Student: A tryptophan on a strand stands out at this site on HisH, a subunit of imidazole glycerol phosphate synthase from Thermotoga maritima. The target sequence is: MRIGIISVGPGNIMNLYRGVKRASENFEDVSIELVESPRNDLYDLLFIPGVGHFGEGMRRLRENDLIDFVRKHVEDERYVVGVCLGMQLLFEESEEAPGVKGLSLIEGNVVKLRSRRLPHMGWNEVIFKDTFPNGYYYFVHTYRAVCEEEHVLGTTEYDGEIFPSAVRKGRILGFQFHPEKSSKIGRKLLEKVIECSLSRR

The starting minibinder is: SREQEAELESLIAQAKEYFPGYSERALEWLTEQFNQLDEGEQQEFLDELRDAIEERKEWLRQQ

Predicted complex (target, then binder):
């Protein structure tokens, strides 16, 4: 099983690398690579991490020829997982960067949280609609997804606003929180993601 | 261990100070999860909580 982690965005991608490595320890024959440019072969599981602005995230994917590489994974029915900024890039557009198109892998857009206490920073509860572990995960973000209910995998409440903190469309997953900074429950979530990608057959 | 429990209490107190929007239930949940972990997992949990608090402190210093 080959896991790729796109590493062109800003932020400390080594936290996600270590989190995925720990989560993979109970699985045989797992390799994990940092991805700065397209490879000849596709990954079974491709992570899109990132911290920062929507427009900068898309610009860095484009400059490194990674937009088409990500789309090839979706077309070949591989698992693609967006984390924090990477989840937001899965959508069509964002208020943070008017006029910039996202990856457009899931119908929807990204809007600013309504709270006056921004960023949403700290541990907050995620209630999943599926077998992913409910509990408290670490958040640090100012913008949030808006999408159809069929794509909502989990929800979180912040200052009276309920928003999708996890999304799914087929084999495309997104998490607004940082599972790699969420202790054992975050590791359990990453283990579940790895399990899903193995059972695609 | 008693040392890890003491550090948890210190970090919970810091979390209350630096994350003023934290609910008492979120803090109670963190304590409950810690108590269900083995010593190695407990150390990992403390390291991550400490890092989160330091990230918050750094953010506040830049304001």
């Amino acid at each position: 099983m080959r896991i790729g982690i796109i590493s062109v965005g800003p932020g400390n991608i080594m936290n996600l690398y270590r989190g995925v490595k720990r989560a993979s320890e109970n699985f045989e024959d797992v390799s994990i690579e940092l991805v700065e440019s397209p490879r000849n072969d596709l990954y079974d599981l491709l992570f899109i991490p990132g911290v920062g602005h929507f427009g900068e995230g898309m610009r860095r994917l484009r400059e490194n020829d990674l937009i088409d590489f990500v789309r090839k994974h979706v077309e070949d029915e591989r698992y693609v997982v967006g984390v924090c900024l990477g989840m937001q890039l899965l959508f069509e557009e964002s208020e943070e960067a008017p006029g910039v198109k996202g990856l457009s892998l899931i119908e929807g857009n990204v809007v600013k949280l309504r709270s006056r206490r921004l960023p949403h920073m700290g541990w907050n509860e995620v209630i999943f609609k599926d077998t992913f572990p409910n509990g408290y995960y670490y958040f640090v973000h100012t913008y949030r997804a808006v999408c159809e209910e069929e794509h909502v995998l989990g929800t979180t409440e912040y200052d009276g606003e309920i928003f999708p903190s996890a999304v799914r469309k087929g084999r495309i997953l997104g998490f607004q929180f940082h599972p790699e900074k969420s202790s054992k429950i975050g590791r359990k979530l990453l283990e579940k993601v790895i399990e899903c990608s193995l059972s695609r057959r | 261990s008693r040392e890890q429990e003491a550090e948890l209490e210190s970090l919970i107190a810091q979390a209350k100070e630096y994350f003023p929007g934290y609910s008492e239930r979120a803090l109670e949940w963190l304590t409950e999860q810690f108590n269900q972990l083995d010593e190695g997992e407990q150390q990992e949990f403390l390291d991550e909580l400490r890092d989160a608090i330091e990230e918050r402190k750094e953010w506040l210093r830049q304001q």

How do they meet?

Tutor: That tryptophan is the target's W123, which offers nonpolar surface along with M121, Y136 and Y138. The target's R22, K181, K184 and R187 pair with glutamates on the binder's third helix. All structures and binding changes here are computed, with no measurement to confirm them.

Student: What does the binder loop mutation G21M do?

Tutor: The prediction is essentially unchanged. Glycine only grazes target R117, whereas methionine lies against target W123, N124 and Y158. These added contacts bring no clear benefit, so the start remains the running best.

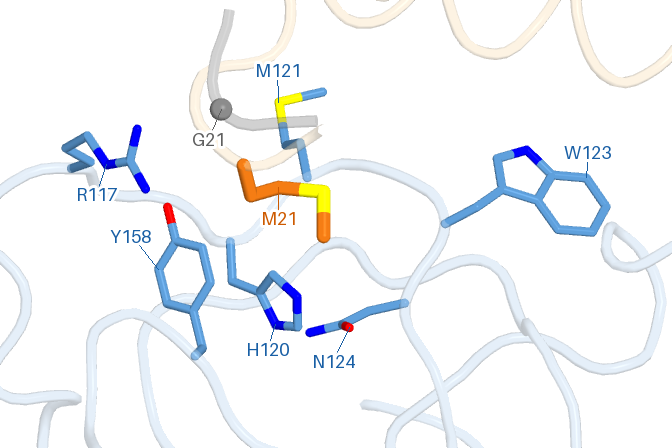
G21M, with the old residue gray, the new one orange, and target residues including R117, W123, N124 and Y158 blue. These views use one predicted model apiece and draw its polar contacts as dashes; the description keeps to bonds found in a majority of the models.

Student: And E41W, in the third helix?

Tutor: The predicted effect is negative. Glutamate forms salt bridges with target K184 and R187. Tryptophan touches both, plus R22 and S183, but that probably cannot repay the lost charge pairing.

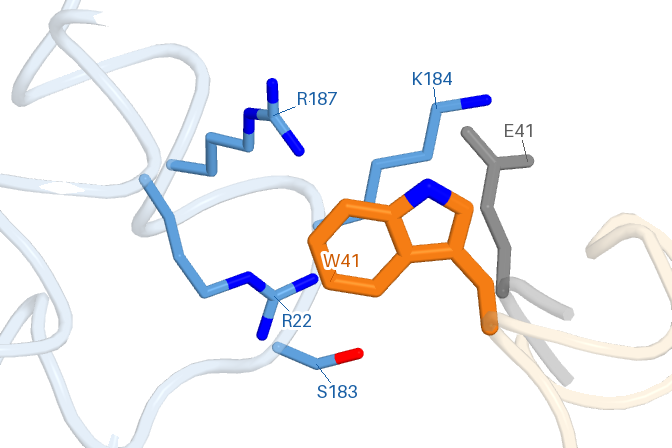
E41W beside target R22, S183, K184 and R187.

Student: What about F19R, A52I and E55F together?

Tutor: This mutant comes out behind in the prediction. Binder residue 19 trades packing on target M121 and G122 for a backbone hydrogen bond to R117. Isoleucine reaches target K181, but binder F55 cannot keep the glutamate's bonds to target Y138 and K181. The whole binder shifts, making blame hard to place.

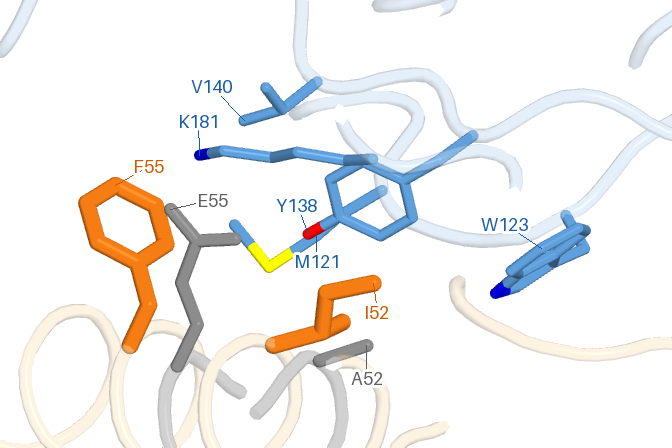
E55F and A52I near target M121, Y138 and K181.

Student: How about F19V, W29L and W59M?

Tutor: The predicted effect is strongly negative. The mutations remove rings that rest on target M121 and G122, Y136 and I185, and P119, respectively. Losing so much nonpolar surface may be the cause, but the mutant cannot be placed reliably.

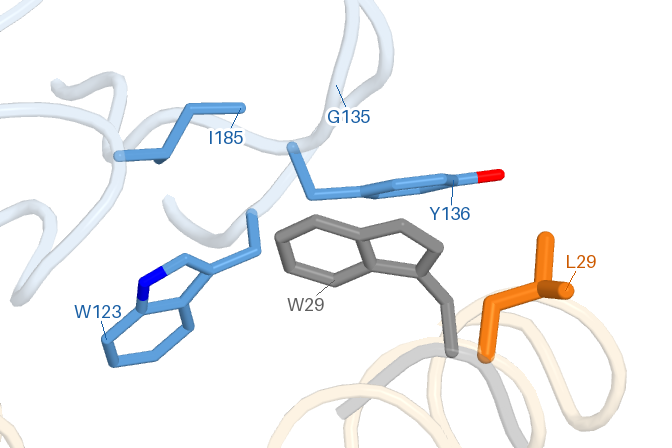
W29L with target W123, G135, Y136 and I185.

Student: And W59M with F19H and A26L?

Tutor: It falls behind in the prediction. Leucine, in the second helix, adds target W123, and methionine covers target P119 and M121. Histidine, however, scarcely reaches target M121 and G122, and binder E55 loses its packing on that methionine. Those losses may outweigh the gains.

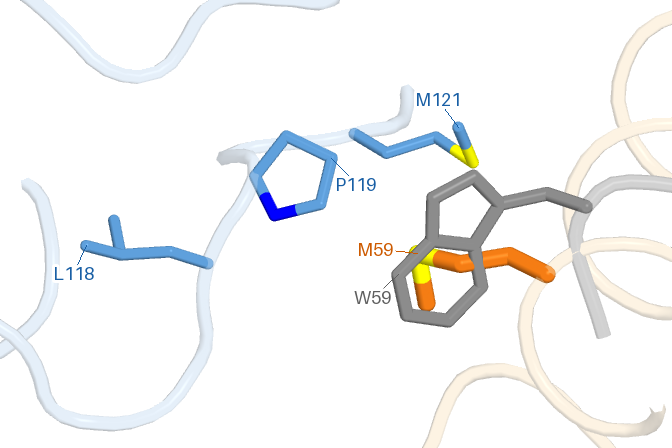
W59M near target L118, P119 and M121.

Student: What happens with G21M, F45L and E48N?

Tutor: This mutant comes out far ahead in the prediction and becomes the running best. In the third helix, binder N48 rests on target K181 and hydrogen-bonds to S183, whose backbone the glutamate bonds to. Binder L45 touches that serine less than phenylalanine does, and M21 only brushes target R117. Smaller side chains may let the helix settle better, though no mutation earns the credit alone.

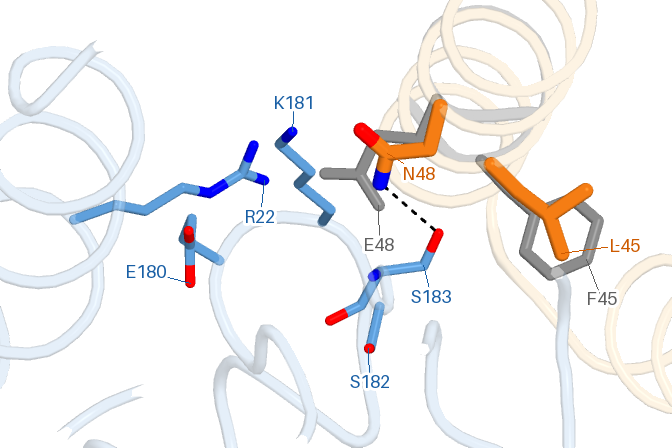
E48N and F45L beside target K181, S182 and S183.

Student: From there, what do M21W, Y22L and N48W do?

Tutor: Their predicted effect is strongly negative. Binder W21 meets target R117, L22 meets target W123, and W48 spreads over target W123 and K181 through S183. Meanwhile binder A26 and L30 leave target W123, and binder W29 leaves target I185, suggesting that the bulk displaces the second helix.

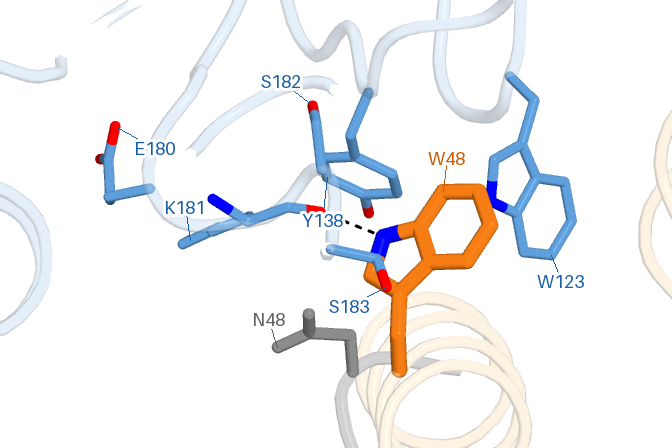
N48W among target W123, K181, S182 and S183.

Student: And W59F alone?

Tutor: It comes out level in the prediction and is not kept. Late in the third helix, phenylalanine retains target P119 but lets go of M121, so a smaller ring seems sufficient.

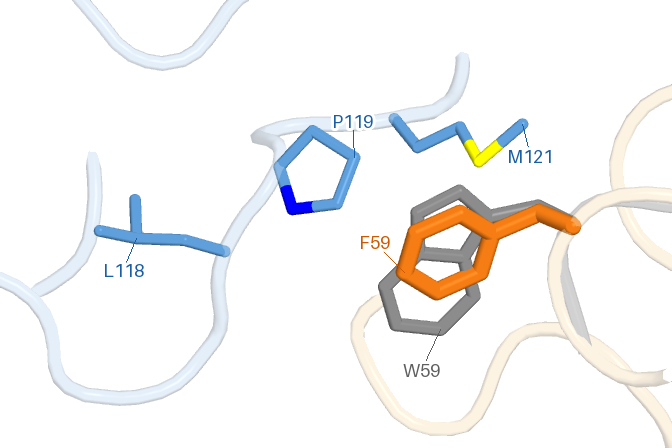
W59F near target L118, P119 and M121.

Student: What about L37F, E41D and A52G?

Tutor: The predicted effect is slightly positive, and all three carry forward. Binder F37, in a loop, leans on target K184 as leucine does. Aspartate keeps the bridges to target K184 and R187 and adds R22, while glycine largely withdraws from target W123 and Y138. The small gain cannot be assigned to one mutation.

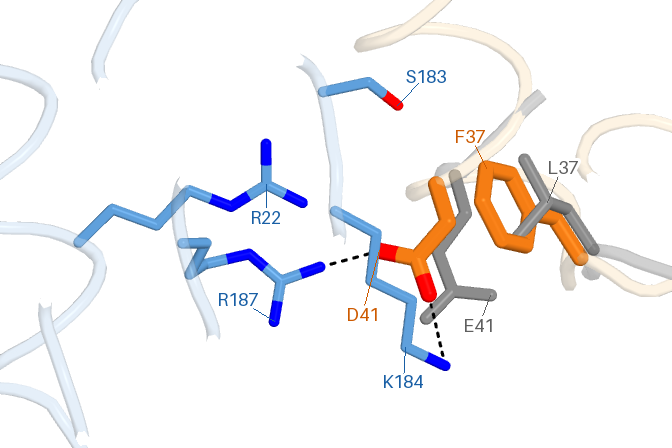
E41D and L37F beside target R22, K184 and R187.

Student: How does the binder's Y22I fare?

Tutor: It comes out ahead in the prediction and becomes the running best. By now the loop tyrosine has no stable contact, whereas isoleucine sits against target W123. A compact nonpolar side chain plausibly fits that ring better. Binder M21 also gains target D159, and binder R25 gains target Y136.

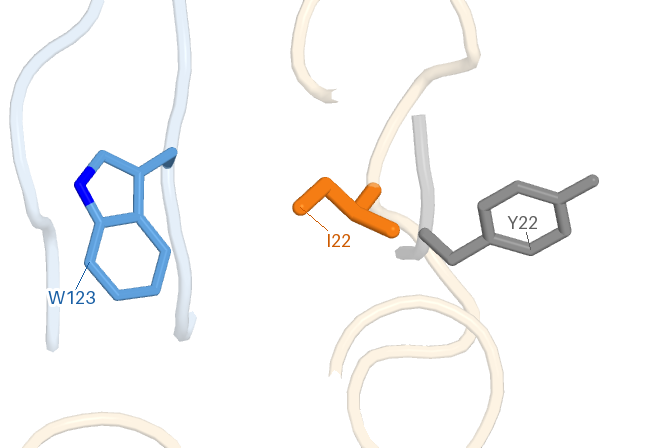
Y22I beside target W123.

Student: What if D41E restores the glutamate?

Tutor: The predicted effect is neutral, so aspartate stays. Both acids bridge to target K184 and R187, suggesting that charge matters more than length here.

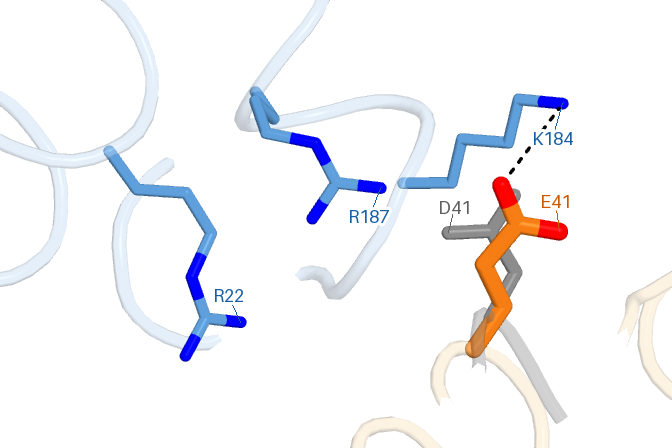
D41E near target R22, K184 and R187.

Student: And W29M, D41Y and E55Y?

Tutor: That mutant lands far behind in the prediction. It gives up the ring on target G135, Y136 and I185, along with the acids that pair with target K184, R187 and K181. Any of these could matter, and no trustworthy arrangement emerges to show new contacts.

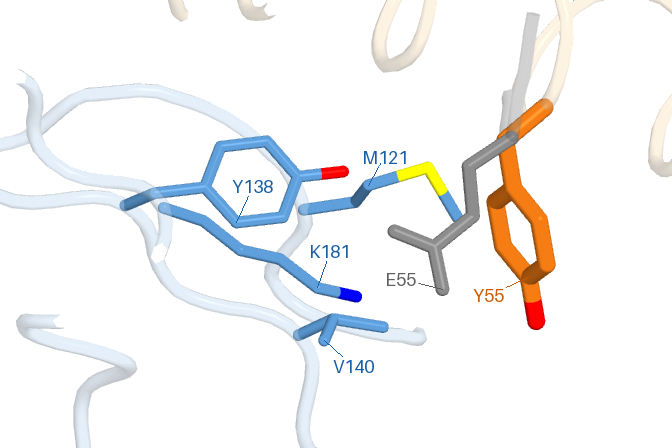
E55Y with target M121, Y138, V140 and K181.

Student: What do E44H, E55D and R56V do in the third helix?

Tutor: Their predicted effect is negative. Binder D55 still bonds to target Y138 and K181 but leaves M121, which valine touches as arginine does. Histidine forfeits the salt bridges to target R22 and R187, a plausible cost, although binder I22 also slips off target W123.

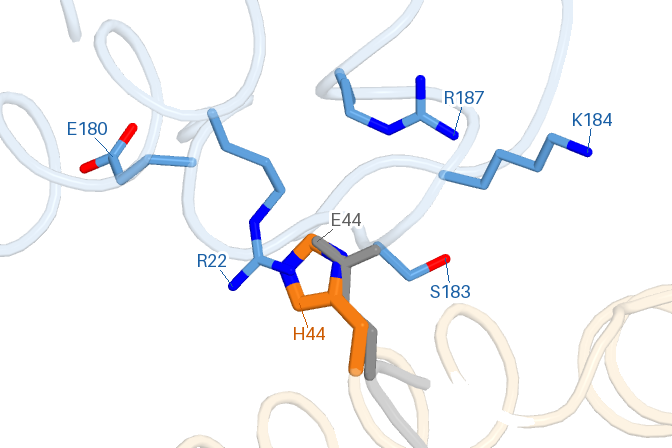
E44H beside target R22, S183 and R187.

Student: How about M21W, R25V and R56Y?

Tutor: The prediction puts this mutant far behind. Tryptophan exchanges target D159 for M121, valine hardly reaches the arginine's partner, target Y136, and tyrosine stays on target M121. Binder F19 loses target M121, G122 and W123, perhaps because the larger neighbour rearranges the loop.

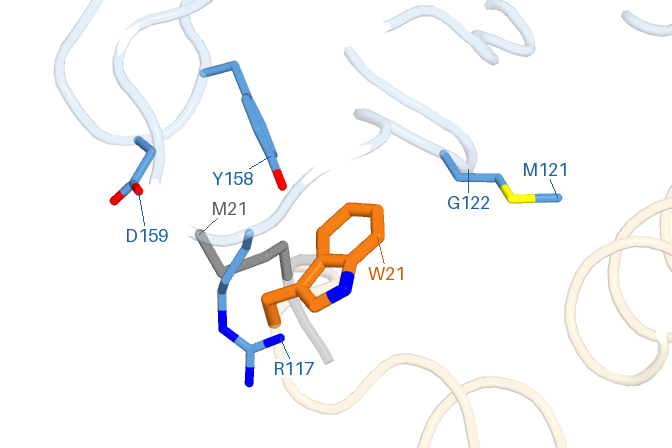
M21W among target R117, M121, Y158 and D159.

Student: And L30W, L49R and R56I?

Tutor: The predicted effect is negative. Binder positions 30 and 49 still touch target W123, arginine adds a hydrogen bond to target S183, and isoleucine keeps target M121. Yet binder I22, R25 and L45 lose their packing, so larger residues around the target tryptophan may crowd out others.

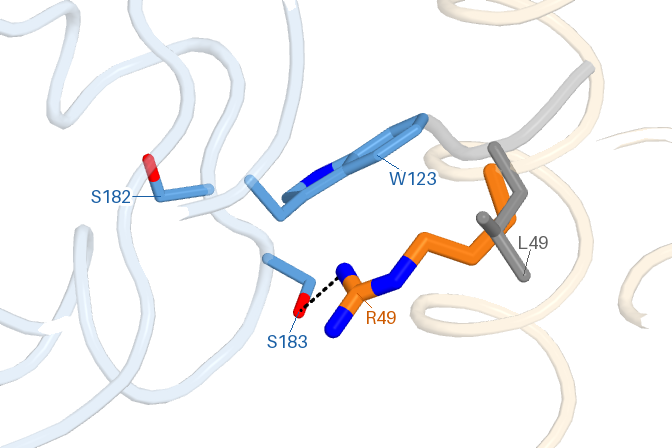
L49R near target W123, S182 and S183.

Student: What does F19N do alone?

Tutor: It ties in the prediction and is not kept. Packing on target M121, G122 and W123 gives way to a hydrogen bond with the M121 backbone. That bond, with new contacts from binder M21 and I22, may compensate for the ring.

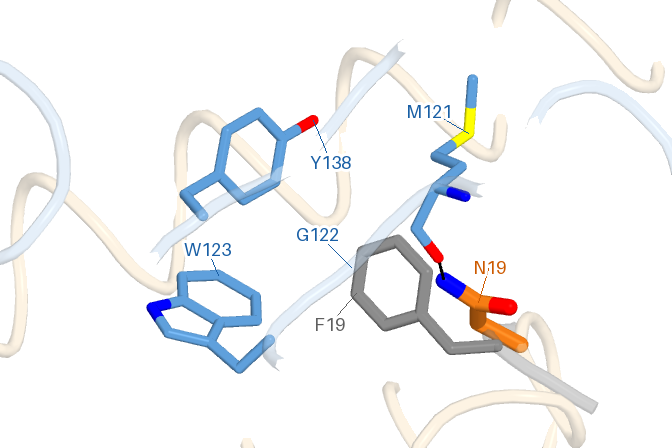
F19N beside target M121, G122 and W123.

Student: And I22M?

Tutor: There is no real predicted change, and isoleucine stays. Methionine keeps target W123 and adds G122, so either nonpolar chain appears to serve.

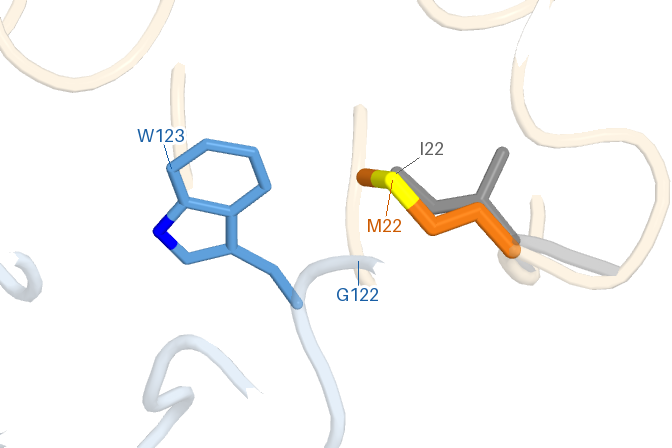
I22M near target G122 and W123.

Student: What about F19N, I22F and D41W?

Tutor: Together they come out behind in the prediction. Asparagine again bonds to the backbone of target M121, and phenylalanine keeps target W123. Tryptophan replaces the salt bridges to target K184 and R187 with packing. It is the likeliest cause, since E41W alone also falls behind, but I22F is not tested separately.

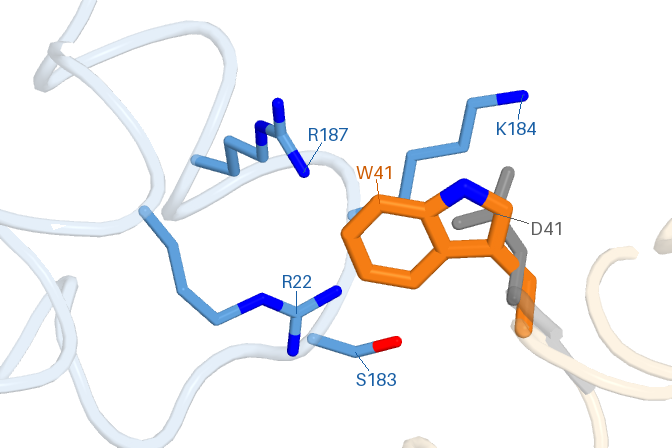
D41W beside target R22, S183, K184 and R187.

Student: Which design is best overall?

Tutor: The one carrying G21M, Y22I, L37F, E41D, F45L, E48N and A52G, which is far ahead of the start in the prediction and has a confidently modelled interface. Its sequence is: SREQEAELESLIAQAKEYFPMISERALEWLTEQFNQFDEGDQQELLDNLRDGIEERKEWLRQQ

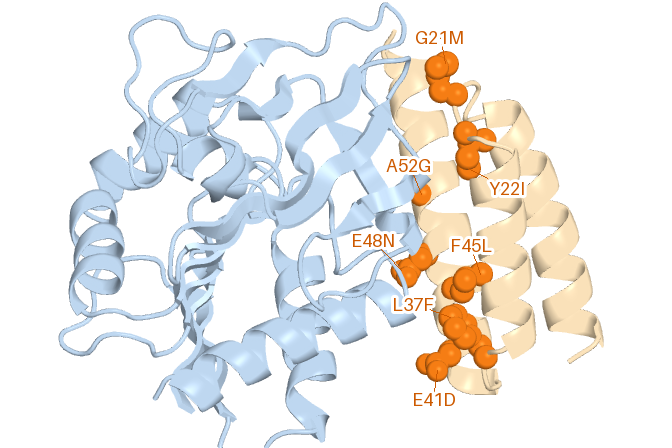
The final complex, with the target pale blue, the binder pale orange, and side chains that differ from the start as orange spheres.

Student: So what does this target want from a binder?

Tutor: The predictions favor moderately sized nonpolar side chains around target W123: isoleucine or methionine at binder position 22, with leucines at 30 and 49. They favor acids facing the target's basic residues, most clearly aspartate or glutamate at binder 41, and probably glutamates at 44 and 55. The largest predicted gain comes with binder L45 and N48 near target S183, introduced together with binder M21.

Binder W29 on target Y136 and I185 looks worth keeping, though it changes only alongside other mutations. Binder position 19 tolerates phenylalanine or asparagine, and 59 tryptophan or phenylalanine. The predictions disfavor an aromatic in place of the acid at 41, removing several interface rings at once, and combinations that put tryptophan at binder 21, 30 or 48, where added bulk comes with lost contacts elsewhere.